The target is a bacterial ACT domain-containing protein.

Target sequence: MSVEVRRVDYYHVTVRDRPGAAFRLLSRLARDQVNLLAFGAAPAGPDCAQLTVFPDDSGRLAASAERAGLTLEGPHAALLVRGDDRLGALAELHRRLADAGINVYSSHGVSTGGGSFGYLLYLRPDDVERALAVLGEGAAPR

Starting nanobody, numbered sequentially along the chain: EVQLVESGGGLVQAGGSLRLSCVASGITISNSVLAWYRQPPGNERDWVATIGKYPPLYADSVKGRFTVSRDNAKNTLYLQMNSLEPEDTATYYCWDNKANIWGQGTLVTVSS

Predicted starting complex, target first:
């Protein structure tokens, strides 16, 4: 399995849960030239949503948030895995982590439709570097 | 014309401290969003800290050890670096968000 694994930082922003909340945030980030590697949204209580942003440059994100008066909660670390989208790829990743005693408390995977995938792994902070080694060690090209 | 000039870099032993300065001209730093970045040898430039109107935000790797501040009278941004580690070795840059202007950088070398 040929995969690329990298550490990525992410941040939470709590916003009022109204139509257009994600649009308004994403539009601001685009105007401020903040590129995102991934983006998510989830409920965060009554009338609130938690938006999760994975910037390629935390400094540009921080500056945009400063100008907007938005409070960022972070940085937090996760792993972004990219590789060829073939049967059993995600199961093999999880097997390697399980063999190393590393707990994944949340994950998200997306197929690109072009024969590749992206996969976010959320780990305890203490496990991030060890997981990087485990997943990078097992990435044998075919 | 906006200019940022870093200084204060040098060689320091692990566990030591160093204070970097970034003198600004052509902008008023009290009205600016400014940041420190660093570029380790052979690596990409990494964000370190941002300061503006609100409490500063820090990269996880430096939180608790580095403090960003500014002296409005001197139009100068500072980075106080304590408990330095060899992994902190890098060229440190200040950056002005609005003008998208970088300083020339100041080299910090932390020996083990």
């Amino acid at each position: 399995m040929s995969v690329e694994v990298r550490r990525v930082d992410y941040y939470h922003v709590t916003v009022r849960d109204r139509p257009g909340a994600a649009f308004r945030l994403l539009s601001r980030l685009a105007r401020d030239q903040v590129n995102l590697l991934a983006f998510g949204a989830a409920p965060a209580g009554p009338d609130c949503a938690q938006l999760t942003v994975f910037p390629d440059d935390s400094g540009r994100l921080a500056a945009s948030a400063e100008r907007a008066g938005l409070t960022l909660e972070g940085p937090h670390a996760a792993l972004l895995v990219r590789g060829d989208d073939r049967l059993g790829a995600l199961a093999e990743l999880h097997r390697r982590l399980a063999d190393a005693g590393i707990n994944v408390y949340s994950s998200h995977g997306v197929s690109t439709g072009g024969g590749s995938f992206g996969y976010l792994l959320y780990l305890r902070p203490d496990d991030v570097e060890r997981a990087l080694a485990v997943l990078g060690e097992g990435a044998a090209p075919r | 014309e906006v200019q940022l000039v870093e200084s204060g870099g040098g060689l320091v032993q692990a566990g030591g401290s160093l204070r970097l300065s970034c003198v600004a001209s052509g902008i008023t730093i009290s009205n600016s969003v400014l940041a420190w970045y660093r570029q380790p040898p052979g690596n990409e430039r990494d964000w370190v800290a941002t300061i503006g109107k609100y409490p500063p935000l820090y990269a996880d790797s430096v939180k608790g050890r580095f403090t960003v501040s500014r002296d409005n009278a001197k139009n100068t941004l500072y980075l106080q670096m304590n408990s330095l580690e060899p992994e902190d070795t890098a060229t440190y840059y200040c950056w002005d968000n609005k003008a998208n202007i970088w300083g020339q950088g100041t080299l910090v070398t932390v020996s083990s």

All structures here are models, and any gain, loss or retention of binding is a computed prediction rather than a measurement.

What happens with methionine in place of the nanobody's Leu57 and serine in place of its Asn100? Leu57, in CDR2, only grazes the target's Tyr11, Ala62, Leu72 and Gly74, while Asn100, in CDR3, hydrogen-bonds to the target's Arg60. The design ranks far worse than the starting sequence, and no reliable binding pose emerges. Serine may be too short to reach the arginine, but either mutation could be responsible.

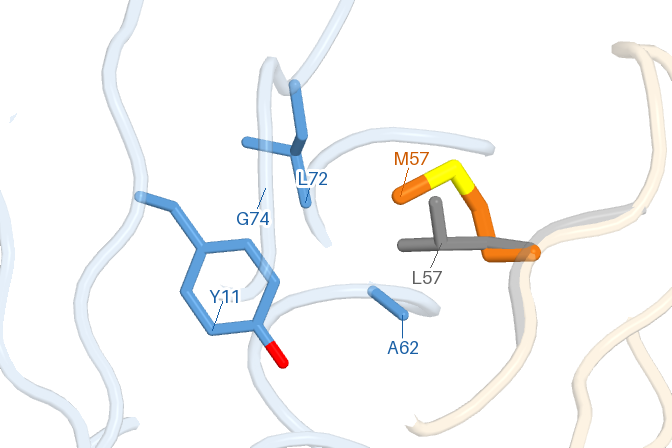
Methionine in place of Leu57, laid onto the parent's pose near Tyr11, Ala62, Leu72 and Gly74, with the old side chain gray, the new one orange and target residues blue. Here and below, any dashes link polar atoms that lie close in one sampled model; the discussion ignores those that don't recur across predictions.

How does histidine fare in place of Val33? This CDR1 valine rests against Ala63 and Glu66 on a helix of the target. The design ranks far worse, with no dependable placement on the target. A polar, flat ring is probably a poor substitute for an aliphatic side chain lying against an alanine methyl group.

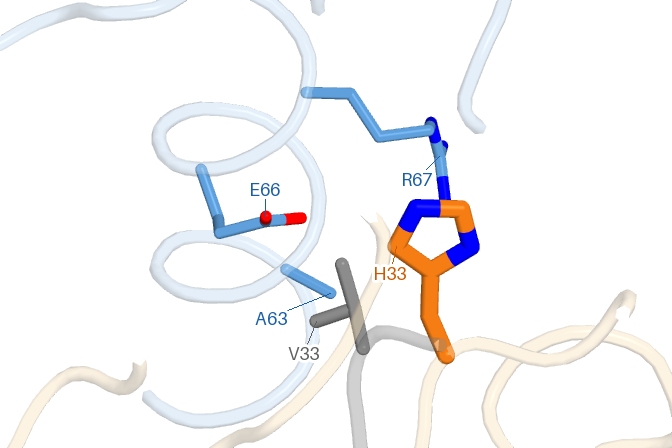
Histidine in place of Val33, with the target's Ala63, Glu66 and Arg67.

What about tryptophan in place of Asn100, the CDR3 residue that hydrogen-bonds to the target's Arg60? This ranks far worse than the parent sequence, and the model cannot settle on a complex. Tryptophan can stack against arginine, but it has no side-chain oxygen to accept a hydrogen bond, and its bulk may be hard to accommodate here.

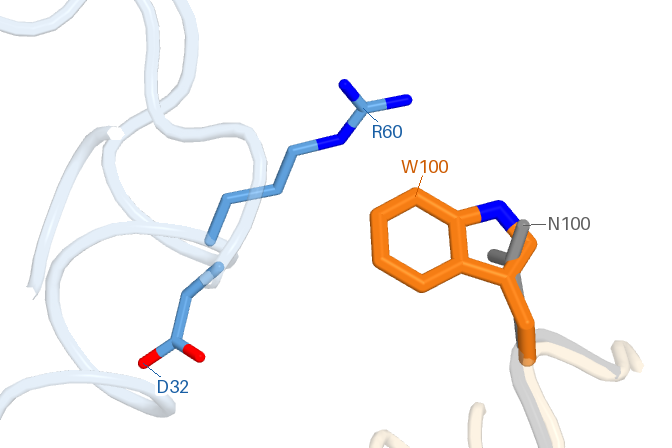
Tryptophan in place of Asn100, with the target's Asp32 and Arg60.

Does serine in place of Thr50 make a difference? The threonine, in CDR2, sits against Ala62 of the target helix. The design ranks far worse and lacks a credible pose. Serine keeps the hydroxyl and gives up only a methyl group, so that methyl may supply important packing or help hold the nanobody's strand in shape.

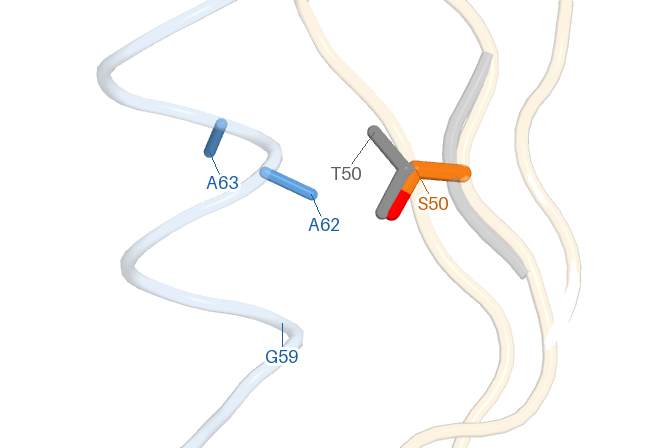
Serine in place of Thr50, laid onto the parent's pose beside the target's Gly59, Ala62 and Ala63.

What comes of arginine in place of Gly52, a CDR2 residue that just brushes the target's Glu66? The result ranks far worse, and how it would dock is left uncertain. Although a positive charge near a glutamate looks attractive, glycine may be what lets this loop lie close to the helix, with little room for a large side chain.

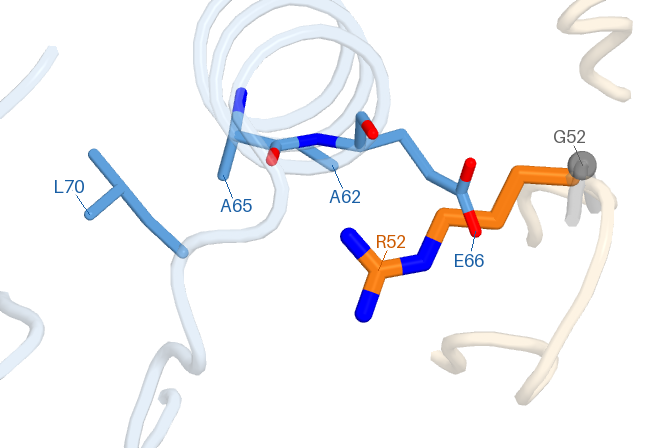
Arginine in place of Gly52, laid onto the parent's pose near the target's Ala62, Ala65, Glu66 and Leu70.

And isoleucine in place of Val33, which leans on the target's Ala63 and Glu66? This design ranks better and becomes the parent sequence. Isoleucine keeps those contacts and also reaches the target's Arg67. It retains valine's branched, nonpolar character, which histidine lacks, and its extra carbon probably covers more of the helix surface.

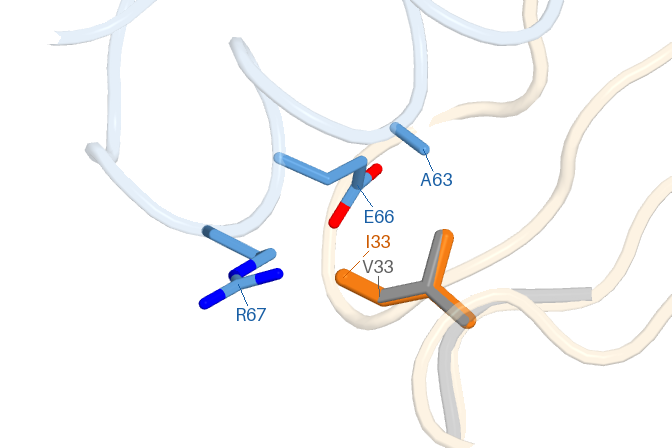
Isoleucine in place of Val33, with the target's Ala63, Glu66 and Arg67.

How does CDR2 respond to leucine in place of Gly52 together with valine in place of Tyr54? Gly52 makes only glancing contact with the target's Glu66; Tyr54 hydrogen-bonds to Glu66 through its backbone and lies against Glu66 and Gly69. The pair ranks far worse than the parent sequence, yielding no trustworthy pose. Crowding at position 52 would agree with the arginine result, though the valine's share cannot be separated out.

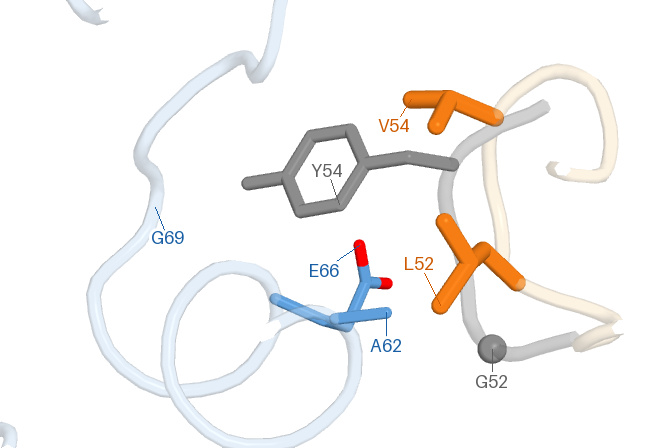
Leucine in place of Gly52 and valine in place of Tyr54, with the target's Ala62, Glu66 and Gly69.

What does leucine do in place of Tyr54, with Gly52 left alone? The tyrosine has its backbone bond to the target's Glu66 and covers Glu66 and Gly69. The design ranks far better, so Leu54 joins Ile33 in the parent sequence. Leucine preserves the bond and the packing on Glu66, though not the Gly69 contact. Meanwhile, the nanobody's Gly52 gains a backbone hydrogen bond to Glu66, and its Leu57 settles against the target's Leu72. A smaller nonpolar side chain seems to let the whole loop seat more closely.

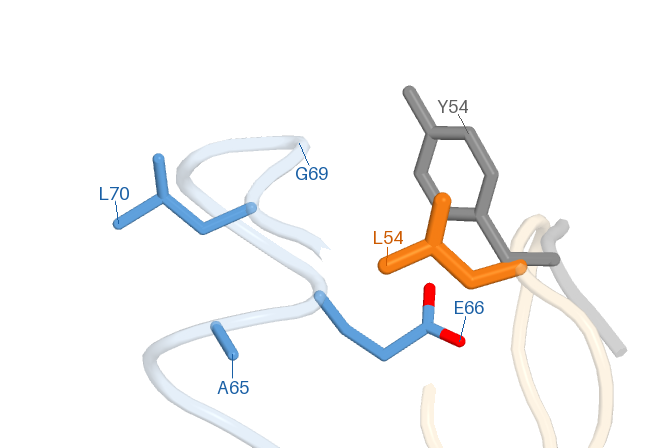
Leucine in place of Tyr54, with the target's Ala65, Glu66, Gly69 and Leu70.

Where does phenylalanine in place of Asn97 lead? In the parent sequence, this CDR3 asparagine touches the target's Ala63. The design ranks far worse, and no convincing complex is predicted. The ring is evidently not accommodated in CDR3 as it stands, but the contacts do not show why.

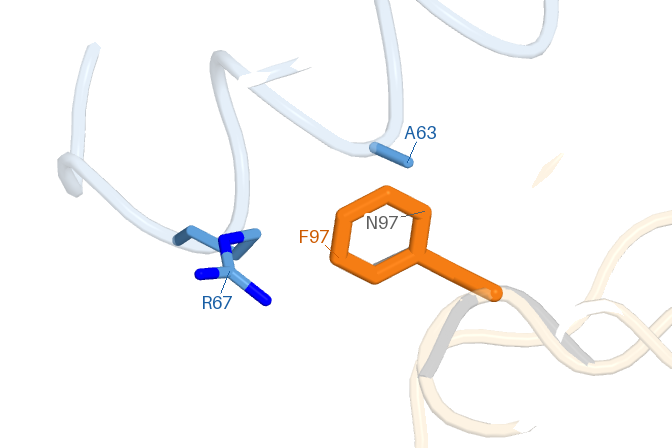
Phenylalanine in place of Asn97, laid onto the parent's pose beside the target's Ala63 and Arg67.

What is the effect of lysine in place of Leu54, which rests on the target's Glu66 and bonds to it through the backbone? It ranks worse. Lysine keeps both interactions, touches the target's Gly69 and hydrogen-bonds to Thr71, but the nanobody's Gly52 loses its backbone bond to Glu66. The added contacts apparently do not make up for a less well seated loop, and no salt bridge to the glutamate appears.

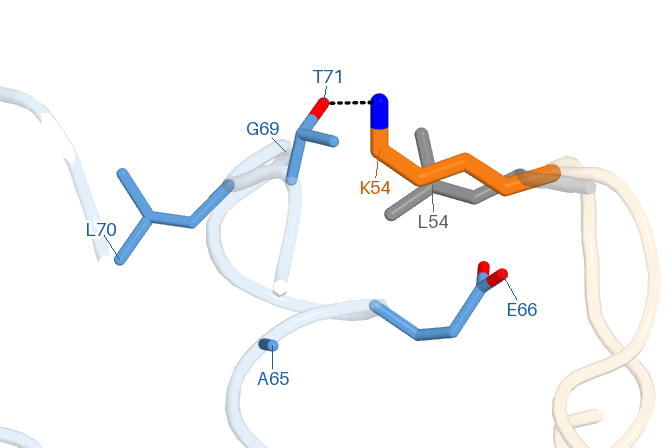
Lysine in place of Leu54, with the target's Ala65, Glu66, Gly69, Leu70 and Thr71.

How about aspartate in place of Leu54, at that same contact with the target's Glu66? This one ranks far worse than the parent sequence, with no well-defined pose. Aspartate brings a negative charge next to the glutamate and offers little nonpolar surface. Lysine's long carbon chain can partly stand in for leucine, which may explain its milder penalty.

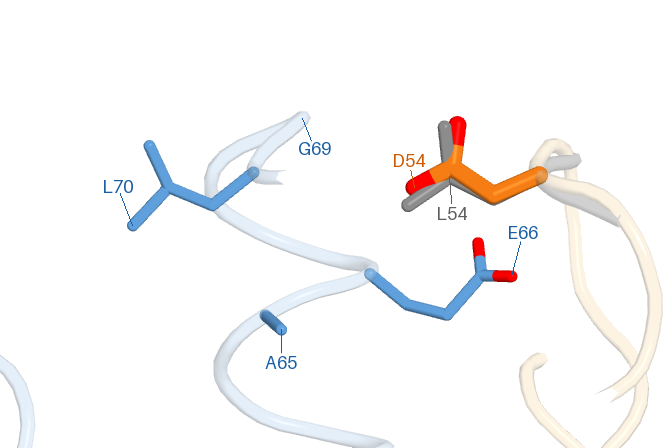
Aspartate in place of Leu54, laid onto the parent's pose near the target's Ala65, Glu66, Gly69 and Leu70.

What follows from phenylalanine in place of Leu57 plus tryptophan in place of Tyr58? In CDR2, Leu57 now nestles against the target's Tyr11 and Leu72, and Tyr58 skims its Pro75. The design ranks far worse, and the model finds no secure way to dock it. Both side chains grow, so crowding is plausible, but neither mutation is tested alone.

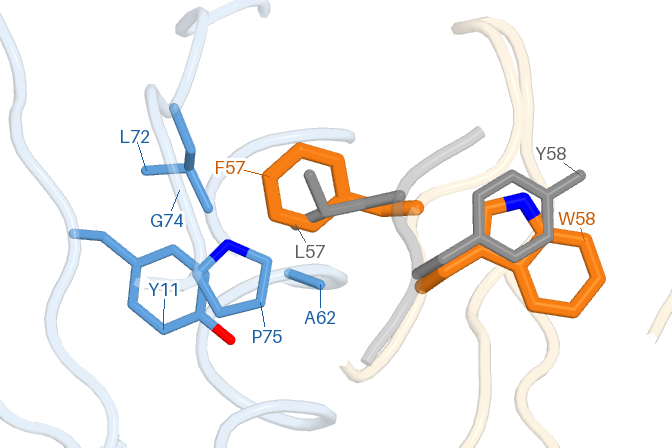
Phenylalanine in place of Leu57 and tryptophan in place of Tyr58, with the target's Tyr11, Ala62, Leu72, Gly74 and Pro75.

What happens with glutamate in place of Trp95, the CDR3 residue lying against the target's Arg60 and Ala63? The mutation ranks far worse. Glutamate makes no lasting contact with the target despite the nearby arginine, and the nanobody's framework Tyr37 loses both its hydrogen bond and its packing with the target's Asp57. The broad indole ring probably provides a surface for the helix and supports neighboring contacts, which a charge cannot do.

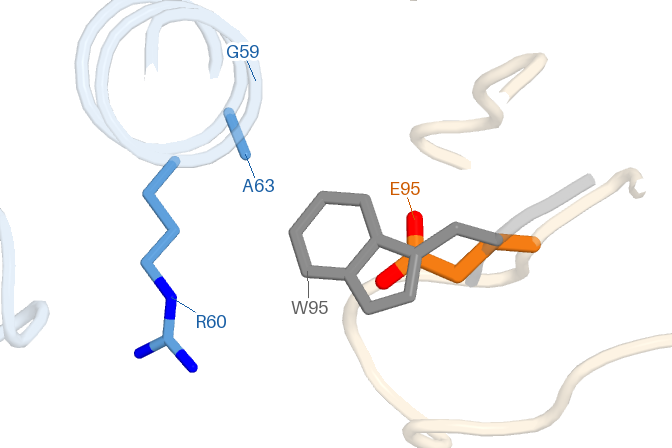
Glutamate in place of Trp95, with the target's Gly59, Arg60 and Ala63.

How does phenylalanine in place of Asn97 fare alongside aspartate in place of Asn100? Asn97 touches the target's Ala63, and Asn100 hydrogen-bonds to its Arg60. Together the mutations rank better, and both enter the parent sequence. Phe97 spreads across the target's Asp32, Ala63, Ser64 and Arg67, and Asp100 forms a salt bridge with Arg60, although the nanobody's Gly52 loses its backbone bond to Glu66.

Since Phe97 alone ranks far worse on the same parent, Asp100 is what makes the ring acceptable, perhaps by anchoring CDR3. Aspartate is about the size of asparagine and adds a complementary charge, which neither serine nor tryptophan offers. It is never tested alone, so the gain belongs to the pair.

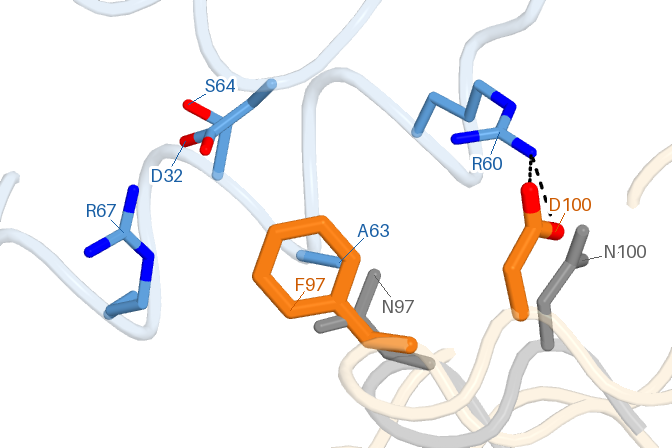
Phenylalanine in place of Asn97 and aspartate in place of Asn100, with the target's Asp32, Arg60, Ala63, Ser64 and Arg67.

And what of leucine in place of Phe97, whose ring meets the target's Asp32, Ala63, Ser64 and Arg67? The design ranks worse, so phenylalanine stays. Leucine holds on to Ala63 and Arg67 but misses Asp32 and Ser64. Elsewhere, the nanobody's Tyr37 picks up the target's Gly59, and its Thr50 picks up Ala63. With Asp100 present, the wider reach of the ring seems to matter more than these additions.

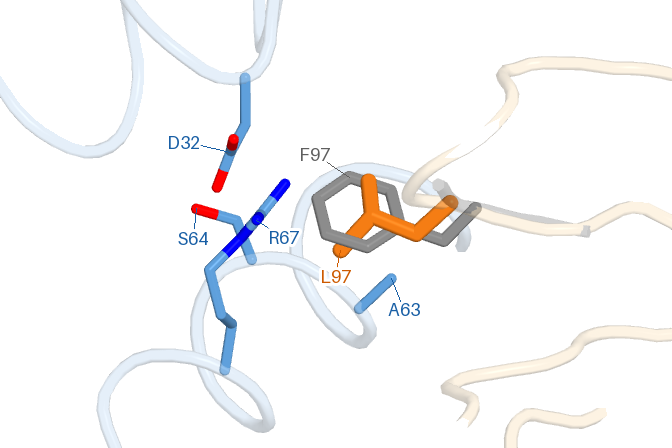
Leucine in place of Phe97, with the target's Asp32, Ala63, Ser64 and Arg67.

Which design comes out on top? It carries Ile33, Leu54, Phe97 and Asp100, ranks far better than the starting nanobody and has a confidently predicted interface.

Final sequence: EVQLVESGGGLVQAGGSLRLSCVASGITISNSILAWYRQPPGNERDWVATIGKLPPLYADSVKGRFTVSRDNAKNTLYLQMNSLEPEDTATYYCWDFKADIWGQGTLVTVSS

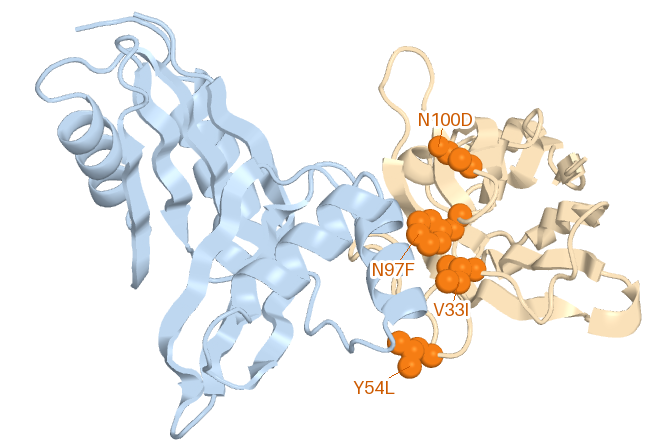
The final complex, with the target pale blue, the nanobody pale orange and the side chains that differ from the start shown as orange spheres.

What does this target want from a binder? The predictions favor close nonpolar packing along the target helix from Ser58 to Arg67. On the nanobody, that means a branched aliphatic residue at 33, preferably isoleucine, with threonine at 50 and tryptophan at 95. In CDR2 they favor glycine at 52 and leucine at 54, with the backbones of Lys53 and Leu54 bonding to the target's Glu66, and Leu57 resting on its Tyr11 and Leu72. In CDR3 they favor Phe97 in combination with Asp100, which pairs with the target's Arg60.

The framework contributes too in the final model: Tyr37 hydrogen-bonds to the target's Asp57 and the backbone of Arg60, Trp47 covers Ser58 and Gly59, and the nanobody's Asp60 forms a salt bridge with the target's Arg7.

The predictions disfavor histidine at 33, serine at 50, bulk at 52, charge at 54, enlarging 57 and 58 together, tryptophan at 100, and phenylalanine at 97 without its aspartate partner. An opposite charge nearby on the target is not enough to justify a charged residue: it ranks worse at 52, 54 and 95, and is favored at 100, where it builds on an existing hydrogen bond with little change in shape.